# Mutations at the interface between a nanobody and HI_0804

The target was HI_0804, an uncharacterized protein from Haemophilus influenzae. The site comprised strands carrying exposed hydrophobic side chains and backbone groups, together with nearby loops and a helix.

Target sequence: MFTLPYYLPQNLNKCIISESKTLEKNSLIYAQGEKPKEFYFLKQGLVGLYHSLENGKETLTRLYHANEYFGFRTIFSETSYHCSAKVLMEADIVRIFPGNHANFIANNPDFSCYLMKQLSNELLMQNTE

Starting nanobody (VHH) sequence: QVQLVESGGGLVQPGGSLRLSCAASGFTFSRYNMYWVRQPPGKGLEWVSGILARNGKTIYADSVEGRFTIIRDNDKKMVYLQMTSLKTEDTAVYYCAKGSIPGGGGDLEYEGQGTQVTVSS

Predicted complex (target, then binder):
């Protein structure tokens, strides 16, 4: 049953989609400060985002579960990753290379609407304070 | 206002047990994943456990699996962490956190002061 996300990677258009790859616990998927080139779909496992402070301590800021996309917030904002993505439980991931962002969005309107709703809801929840 | 209030910490000997509580308010509790995260002395935050809103599935860090049990009570809007066979490395401030996406992960929201667990002889 496909309850979340509503869209599987194989249904995305105008992008390159990798075969799924298994990563062991503690694997680094991407590092804080790197330029994004792709985003990800988590088929299985758990991924955490960590922000590294100047004093060397890490803060766990975000989690992604199976059937969630991650890494899309920074690639579409065209900024460097603010956090490192680490595997917390052995993970199967798919890498998605959207290429030209405008073309990708135009050819994936339902998926883009889905992402926009997710981002909007997160902003509203963060602003309730 | 989202509020999360942790309690139940204390000083215990190795091998002991504690039950942590998290009282939640200000959001539709049953729709969000809930997590326990801890901060050992001088270190950053470590994920400990989670309980999914959709199906009640529980997940655990390897270091606590088999010793800790996460429990949620939607009627009382409570999350618990039942800890057994405690070790000195479990010493930390424990925080309750809420996922930001209904039925999913997202940003972790930490609203409480946490509760101190100290495991020492």
């Amino acid at each position: 049953m496909f309850t979340l996300p509503y869209y599987l990677p194989q249904n995305l258009n105008k992008c390159i989609i990798s075969e799924s790859k298994t990563l062991e616990k503690n694997s680094l998927i991407y590092a804080q400060g790197e330029k994004p080139k792709e985003f990800y779909f988590l088929k299985q496992g758990l991924v955490g985002l960590y922000h590294s402070l100047e004093n060397g301590k890490e803060t766990l800021t975000r989690l992604y579960h199976a059937n969630e996309y991650f890494g899309f917030r920074t690639i579409f904002s065209e900024t460097s990753y603010h956090c490192s993505a680490k595997v917390l439980m052995e993970a199967d991931i798919v890498r998605i290379f959207p290429g030209n962002h405008a073309n990708f969005i135009a050819n994936n309107p339902d998926f883009s609407c889905y992402l926009m709703k997710q981002l909007s809801n997160e902003l509203l929840m963060q602003n309730t304070e | 206002q989202v509020q999360l209030v942790e309690s139940g910490g204390g000083l215990v000997q190795p091998g002991g047990s504690l039950r942590l509580s998290c009282a939640a308010s200000g959001f539709t509790f049953s729709r969000y994943n809930m997590y326990w995260v801890r901060q050992p002395p001088g270190k950053g935050l470590e994920w400990v456990s989670g309980i999914l809103a959709r199906n009640g599935k529980t997940i655990y860090a390897d270091s606590v699996e088999g010793r800790f049990t996460i429990i949620r009570d939607n009627d009382k809007k409570m999350v618990y962490l039942q800890m057994t066979s405690l070790k000195t490395e479990d010493t930390a401030v424990y925080y309750c956190a809420k996922g930001s996406i209904p039925g999913g992960g997202g940003d972790l929201e930490y609203e409480g002061q946490g509760t101190q667990v100290t495991v020492s002889s």

Residues are numbered sequentially along each chain, not by an antibody scheme, and belong to the binder unless assigned to the target. All structures and outcomes were computed, so experiments might show different effects on binding.

In the starting model, Gly106 and Leu108 paired their backbones with target Leu63 and Thr61. Tyr35 lay against target Leu63 and His65, while Trp47 and Ile59 covered target Leu46 and Met89. Each design was made from, and compared with, the best so far, called the incumbent.

## Design 1

Gly105 to Met with Asp107 to His greatly reduced predicted binding. The Gly105 backbone had hydrogen-bonded to target Glu68, and Asp107 had formed a salt bridge with target Arg62. No reliable pose emerged, so added bulk and lost charge were only possible causes.

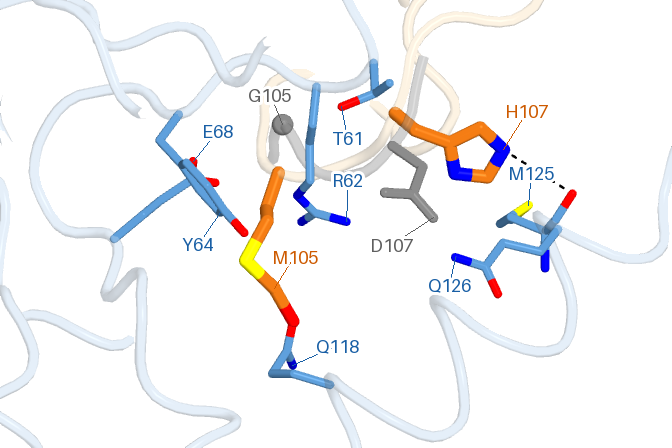
Asp107 to His and Gly105 to Met near target Arg62 and Glu68, with old side chains gray, new ones orange and target residues blue. Each close-up shows one of several predicted models, with close polar atoms joined by dashes; the text counts only contacts that most of the models share.

## Design 2

Met34 to Phe, Thr58 to Lys and Ile101 to Ser left predicted binding essentially unchanged. Positions 34 and 58 made no stable contact before or after. Serine gave up the packing of Ile101 against target Glu122, suggesting that it was dispensable. The starting design remained the incumbent.

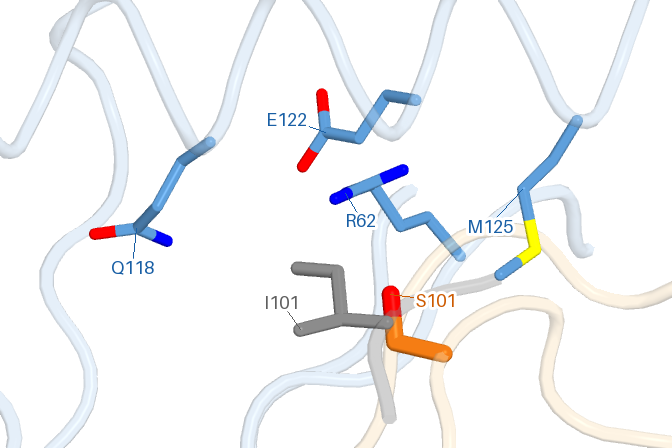
Ile101 to Ser near target Glu122 and Met125.

## Design 3

Ile59 to Ser, Gly104 to Arg and Leu108 to Ser reduced predicted binding. In a shifted pose, Ser108 lost the leucine's contacts with target Leu60, Thr61 and Leu63. Ser59 traded target Leu46 for a hydrogen bond to the target Leu88 backbone, and Arg104 only grazed the surface. Small polar serines probably covered these hydrophobic patches poorly.

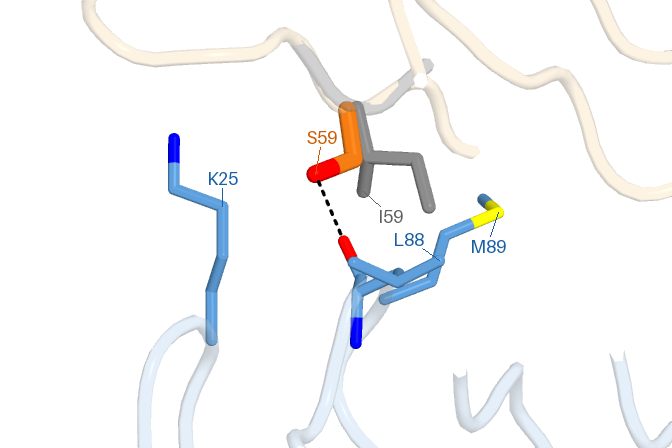
Ile59 to Ser near target Leu88 and Met89, with the old binder superposed on the new pose.

## Design 4

With Tyr32 to Phe and Ser100 to Tyr, predicted binding was sharply reduced. Tyr32 had rested against target Met125, which Ser100 only brushed. A ring at 100 may have crowded the helix, but the complex could not be modelled confidently.

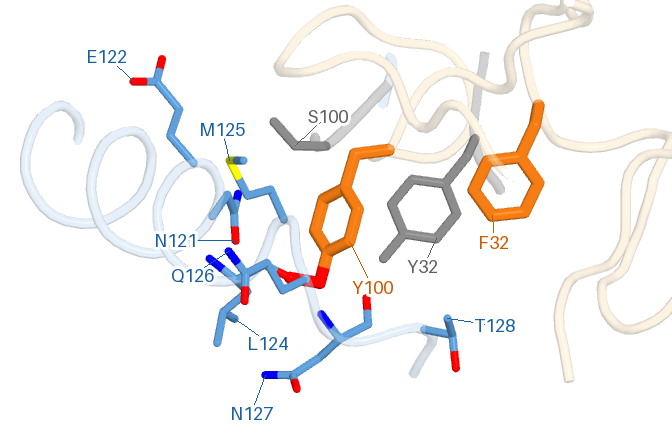
Ser100 to Tyr and Tyr32 to Phe near target Met125.

## Design 5

Leu52 to Asp, Gly104 to Ser and Gly105 to Asn strongly reduced predicted binding. Leu52 had been near target His65, and both glycines near target Glu68. No dependable pose resulted; the loop may have needed backbone angles that glycine adopts most easily.

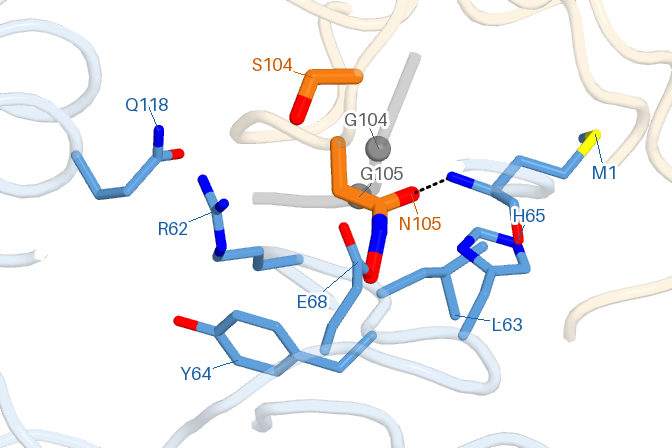
Gly105 to Asn and Gly104 to Ser near target His65 and Glu68.

## Design 6

Met34 to Phe with Asp107 to Glu improved predicted binding, and both were carried forward. The longer Glu107 kept the salt bridge to target Arg62 and added packing against it, although it lost a hydrogen bond to target Gln126 and approached the like-charged target Glu122. Phe34 made no stable contact but could have acted indirectly.

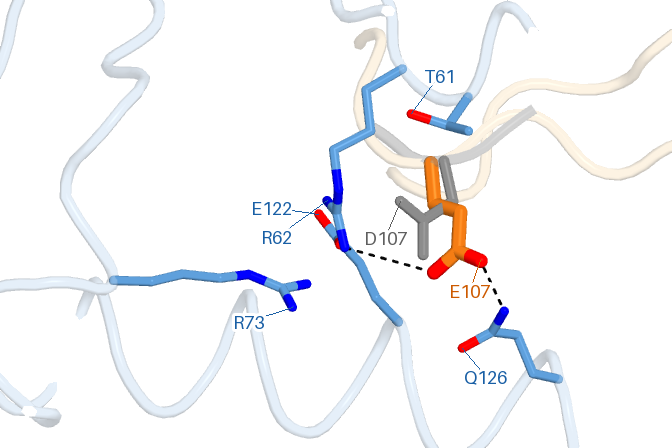
Asp107 to Glu near target Arg62, Glu122 and Gln126.

## Design 7

Tyr35 to Leu, Gly105 to Met and Glu107 to Gln greatly reduced predicted binding. The mutations removed the ring and hydroxyl that met target His65, added bulk beside target Glu68 and neutralized the partner of target Arg62. Any could have contributed, and the resulting pose was unreliable.

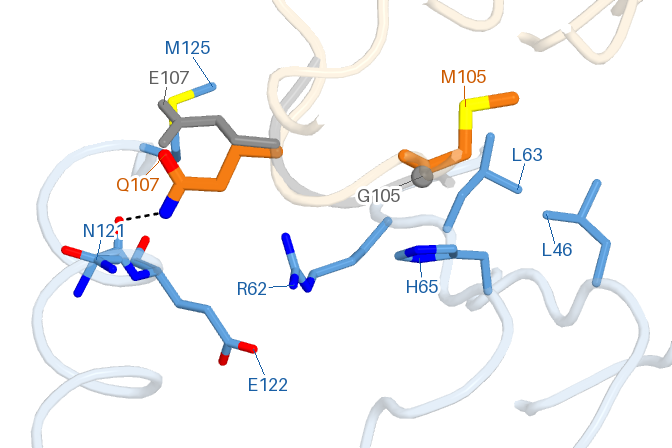
Glu107 to Gln and Gly105 to Met with target Arg62 and His65, the old binder superposed on the new pose.

## Design 8

After Arg54 to Thr, Glu107 to Ser and Leu108 to Ile, predicted binding was much reduced. The binder could not be placed confidently. Arg54 had been peripheral, but serine could not sustain the salt bridge, and β-branched isoleucine may have fitted poorly where Leu108 lay across target Leu60 through Leu63.

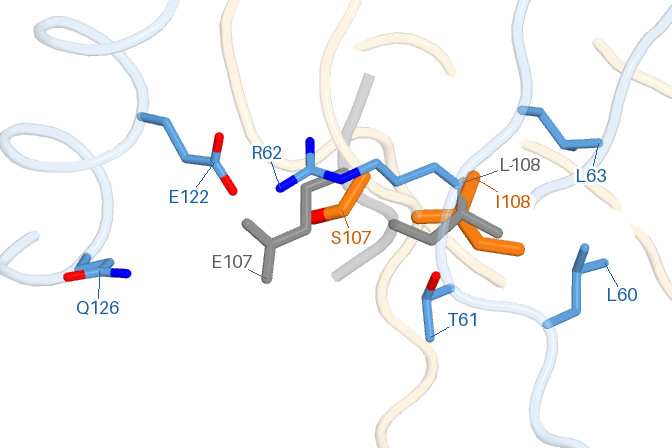
Leu108 to Ile and Glu107 to Ser near target Leu60 through Leu63.

## Design 9

Thr58 to Lys with Glu107 to Asp left predicted binding about unchanged, and neither was kept. Lys58 made no stable contact. Asp107 retained the salt bridge to target Arg62 and recovered the hydrogen bond to target Gln126, casting doubt on glutamate as the sole source of the gain in design 6.

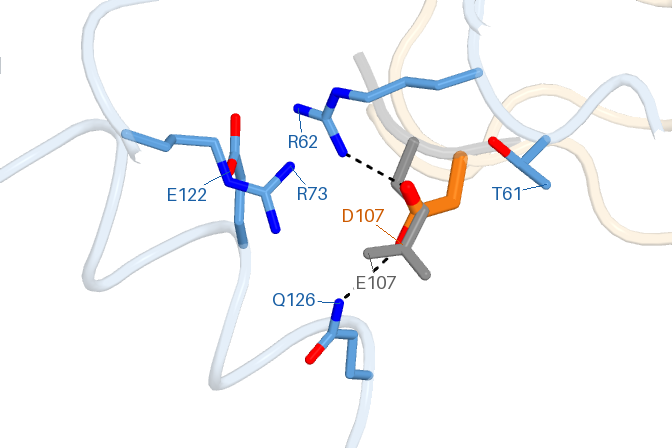
Glu107 to Asp near target Arg62 and Gln126.

## Design 10

Arg54 to His, Gly106 to Phe and Glu107 to Leu reduced predicted binding. Phe106 kept its backbone pairing and added packing against target Leu60 and Leu63, while His54 made no stable contact. However, Leu107 lacked the salt bridge and Tyr35 lost target His65, which may have outweighed the added packing.

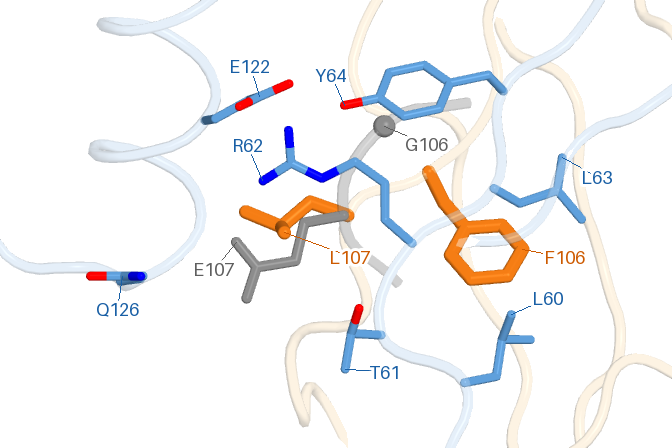
Glu107 to Leu and Gly106 to Phe near target Leu60, Arg62 and Leu63.

## Design 11

With Gly103 to Tyr and Gly104 to Arg, predicted binding improved, giving a new incumbent. Where Gly104 had only skimmed the surface, Arg104 lay against target Glu68 and hydrogen-bonded to target Gln118. Its reach and positive charge plausibly suited this polar, acidic patch. Position 103 still made no stable contact.

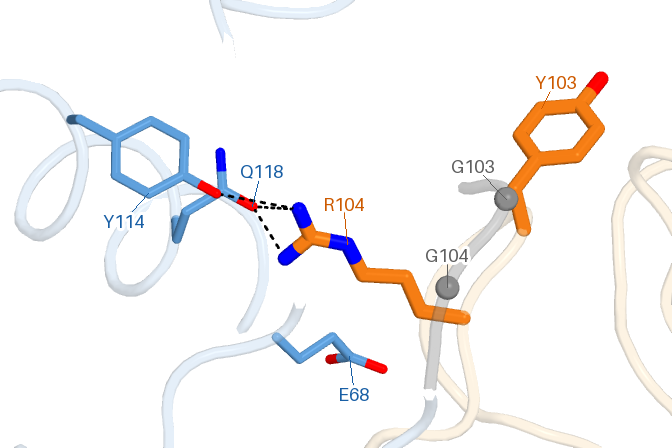
Gly104 to Arg and Gly103 to Tyr near target Glu68, Tyr114 and Gln118.

## Design 12

Arg54 to Gly with Arg104 to Gly reduced predicted binding. Position 54 hardly met the target in either form, so the likelier cause was the loss of Arg104's packing against target Glu68 and its hydrogen bond to target Gln118.

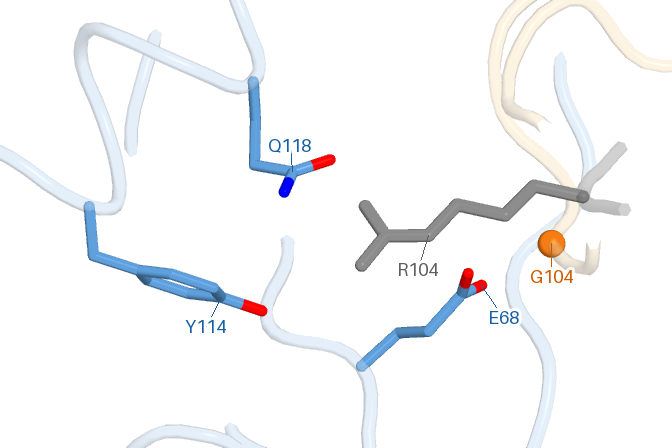
Arg104 to Gly near target Glu68 and Gln118.

## Design 13

Tyr35 to Thr and Ile101 to Tyr sharply reduced predicted binding. Tyr101 preserved the packing against target Glu122. Thr35, in contrast, lost target His65 and scarcely reached target Leu63, suggesting that it was too short to replace tyrosine.

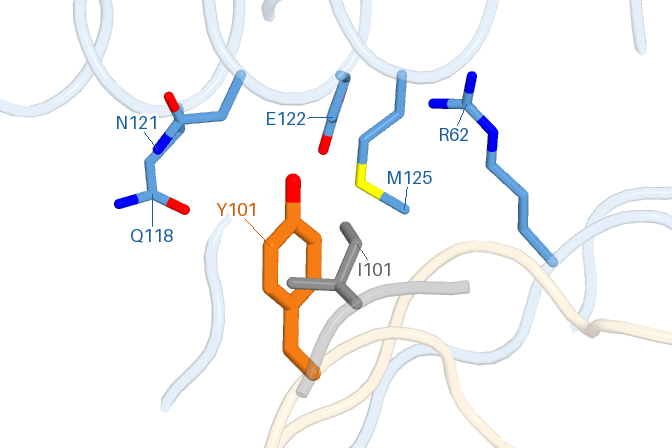
Ile101 to Tyr near target Glu122 and Met125.

## Design 14

Combining Ile101 to Ser with Arg104 to Gly greatly reduced predicted binding. The loop lost its contacts with target Glu122 and Gln118, and Pro102 left target Met125. Ser101 had been tolerated alongside Gly104 in design 2, so these losses did not fully explain the size of the drop.

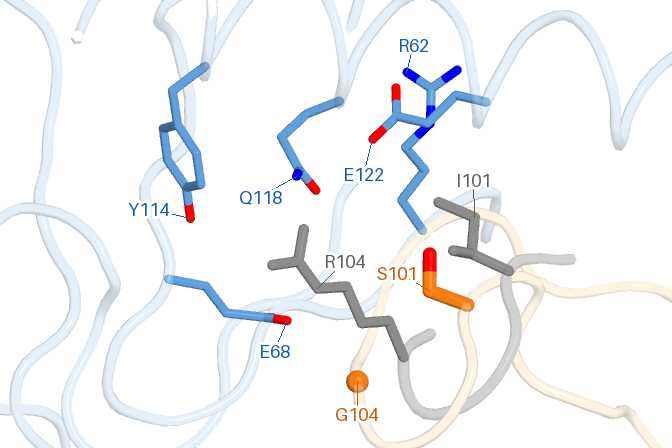
Arg104 to Gly and Ile101 to Ser near target Glu68, Gln118 and Glu122.

## Design 15

Leu52 to Ile, Ile101 to Ser and Glu107 to Arg improved predicted binding, and all were carried forward. Ile52 packed against target His65, and Arg107 against target Arg62 and Gln126, where their predecessors in the incumbent had made only glancing contact. Ser101 largely released target Glu122, while Arg104 gained packing against target Gln118. Closer packing may have offset the like charges of Arg107 and target Arg62, but no mutation's share was isolated.

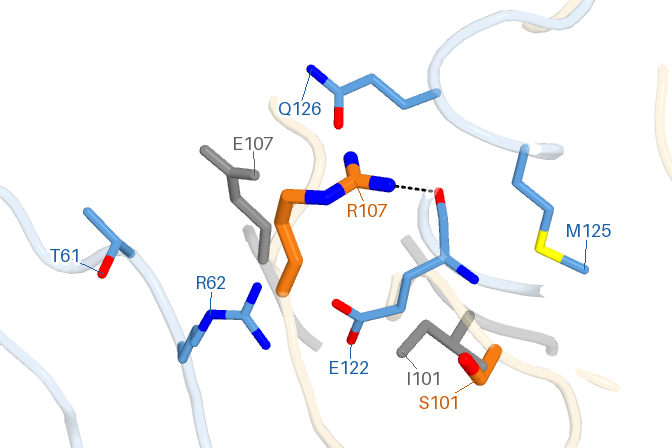
Glu107 to Arg and Ile101 to Ser near target Arg62, Glu122 and Gln126.

## Design 16

After Arg104 to His and Gly105 to Phe, predicted binding was strongly reduced. His104 hydrogen-bonded to target Glu68 instead of target Tyr114 and Gln118, both of which Arg104 had by then engaged. Phe105 settled against target His65 and Glu68, possibly displacing Tyr35 and Ile52, which both lost that histidine.

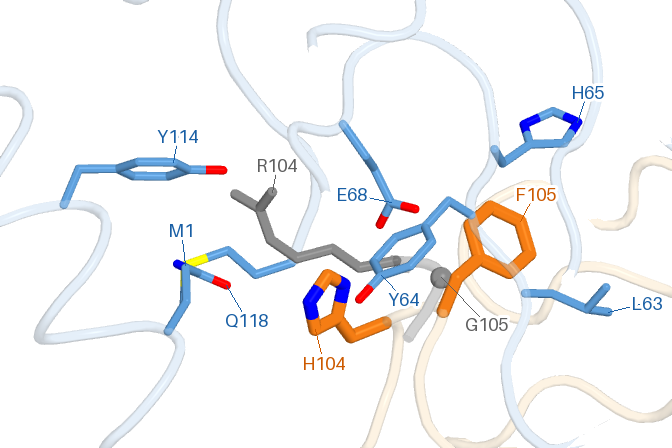
Arg104 to His and Gly105 to Phe near target His65, Glu68 and Tyr114.

## Design 17

Arg104 to Gly with Arg107 to Glu greatly reduced predicted binding. Glu107 formed salt bridges with target Arg62 and Arg73, but position 104 lost target Tyr114 and Gln118, and Gly106 lost its backbone pairing. Better charge matching apparently could not compensate.

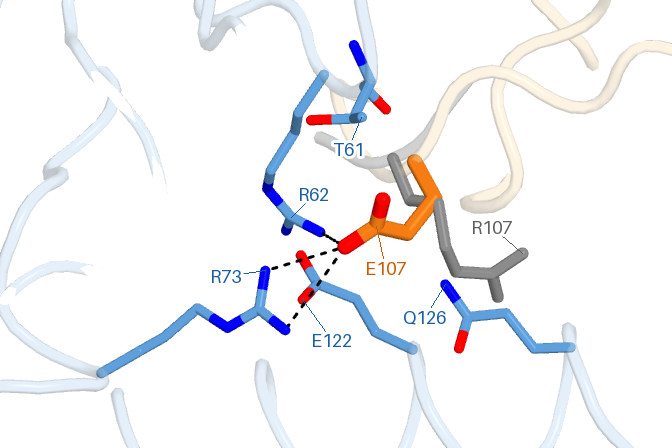
Arg107 to Glu near target Arg62 and Arg73.

## Design 18

Pro102 to Met and Arg107 to His reduced predicted binding. Met102 gained only a faint contact with target Met125. His107 hydrogen-bonded to the target Thr61 backbone but gave up packing against target Arg62 and Gln126. Either its shorter reach or the loss of proline's rigidity could have been responsible.

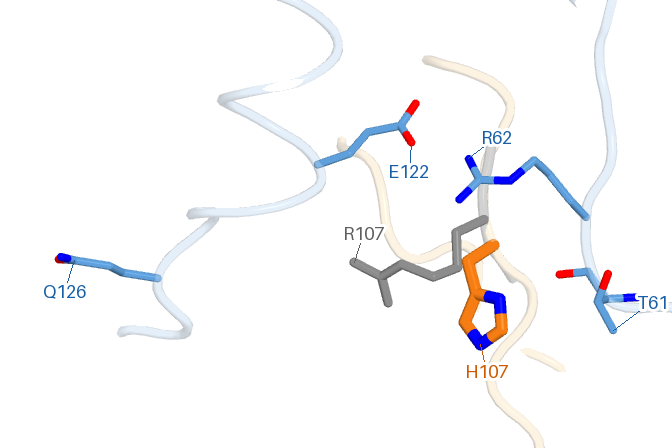
Arg107 to His near target Thr61, Arg62 and Gln126.

## Design 19

With Ile52 to Leu, Tyr103 to Gly and Arg104 to Gly, predicted binding was reduced. Leu52 still packed against target His65, and Tyr103 had contributed little contact. The loss of Arg104's hydrogen bonds and packing with target Tyr114 and Gln118 was the most plausible cause.

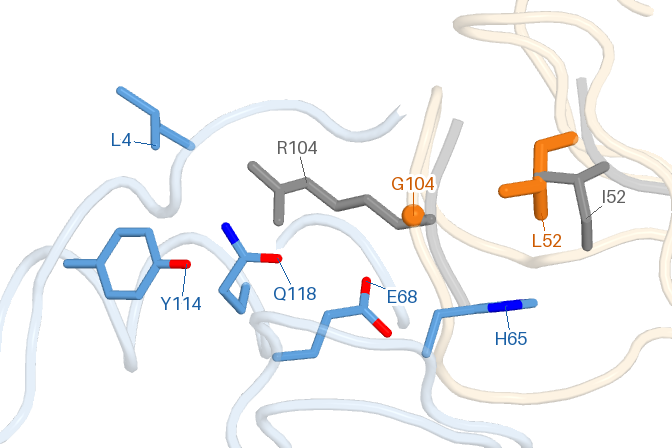
Arg104 to Gly and Ile52 to Leu near target His65, Tyr114 and Gln118.

## Final design

Design 15 was the best overall, with a confidently modelled interface and predicted binding greatly improved over the start. It carried Met34 to Phe, Leu52 to Ile, Ile101 to Ser, Gly103 to Tyr, Gly104 to Arg and Asp107 to Arg.

Final sequence: QVQLVESGGGLVQPGGSLRLSCAASGFTFSRYNFYWVRQPPGKGLEWVSGIIARNGKTIYADSVEGRFTIIRDNDKKMVYLQMTSLKTEDTAVYYCAKGSSPYRGGRLEYEGQGTQVTVSS

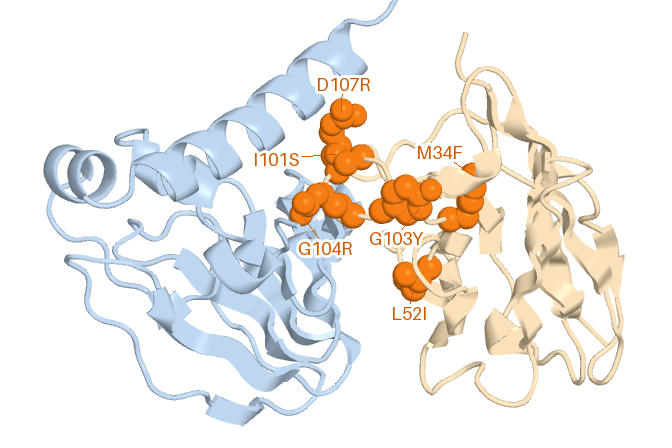
The final complex, with the target pale blue, the binder pale orange and side chains that differ from the start shown as orange spheres.

## What the predictions favored

The predictions favored a loop whose backbone paired with the target strand through Gly106, with Leu108 adding both backbone pairing and hydrophobic cover. Around it, Tyr35 supplied a ring and a hydrogen bond at target His65, an aliphatic residue at 52 met the same histidine, and hydrophobic Trp47 and Ile59 covered target Leu46 and Met89.

At 104, they favored arginine, a long hydrogen-bond donor able to reach target Tyr114 and Gln118. Position 107 accepted an acid or arginine depending on context, so packing against target Arg62 may have mattered as much as charge. Position 101 could be small.

Because mutations came in groups, the things to avoid remain inferences. Predicted binding was reduced in every design that put a side chain on Gly105, shortened Tyr35, replaced Leu108, removed Arg104 or placed a neutral residue or histidine at 107.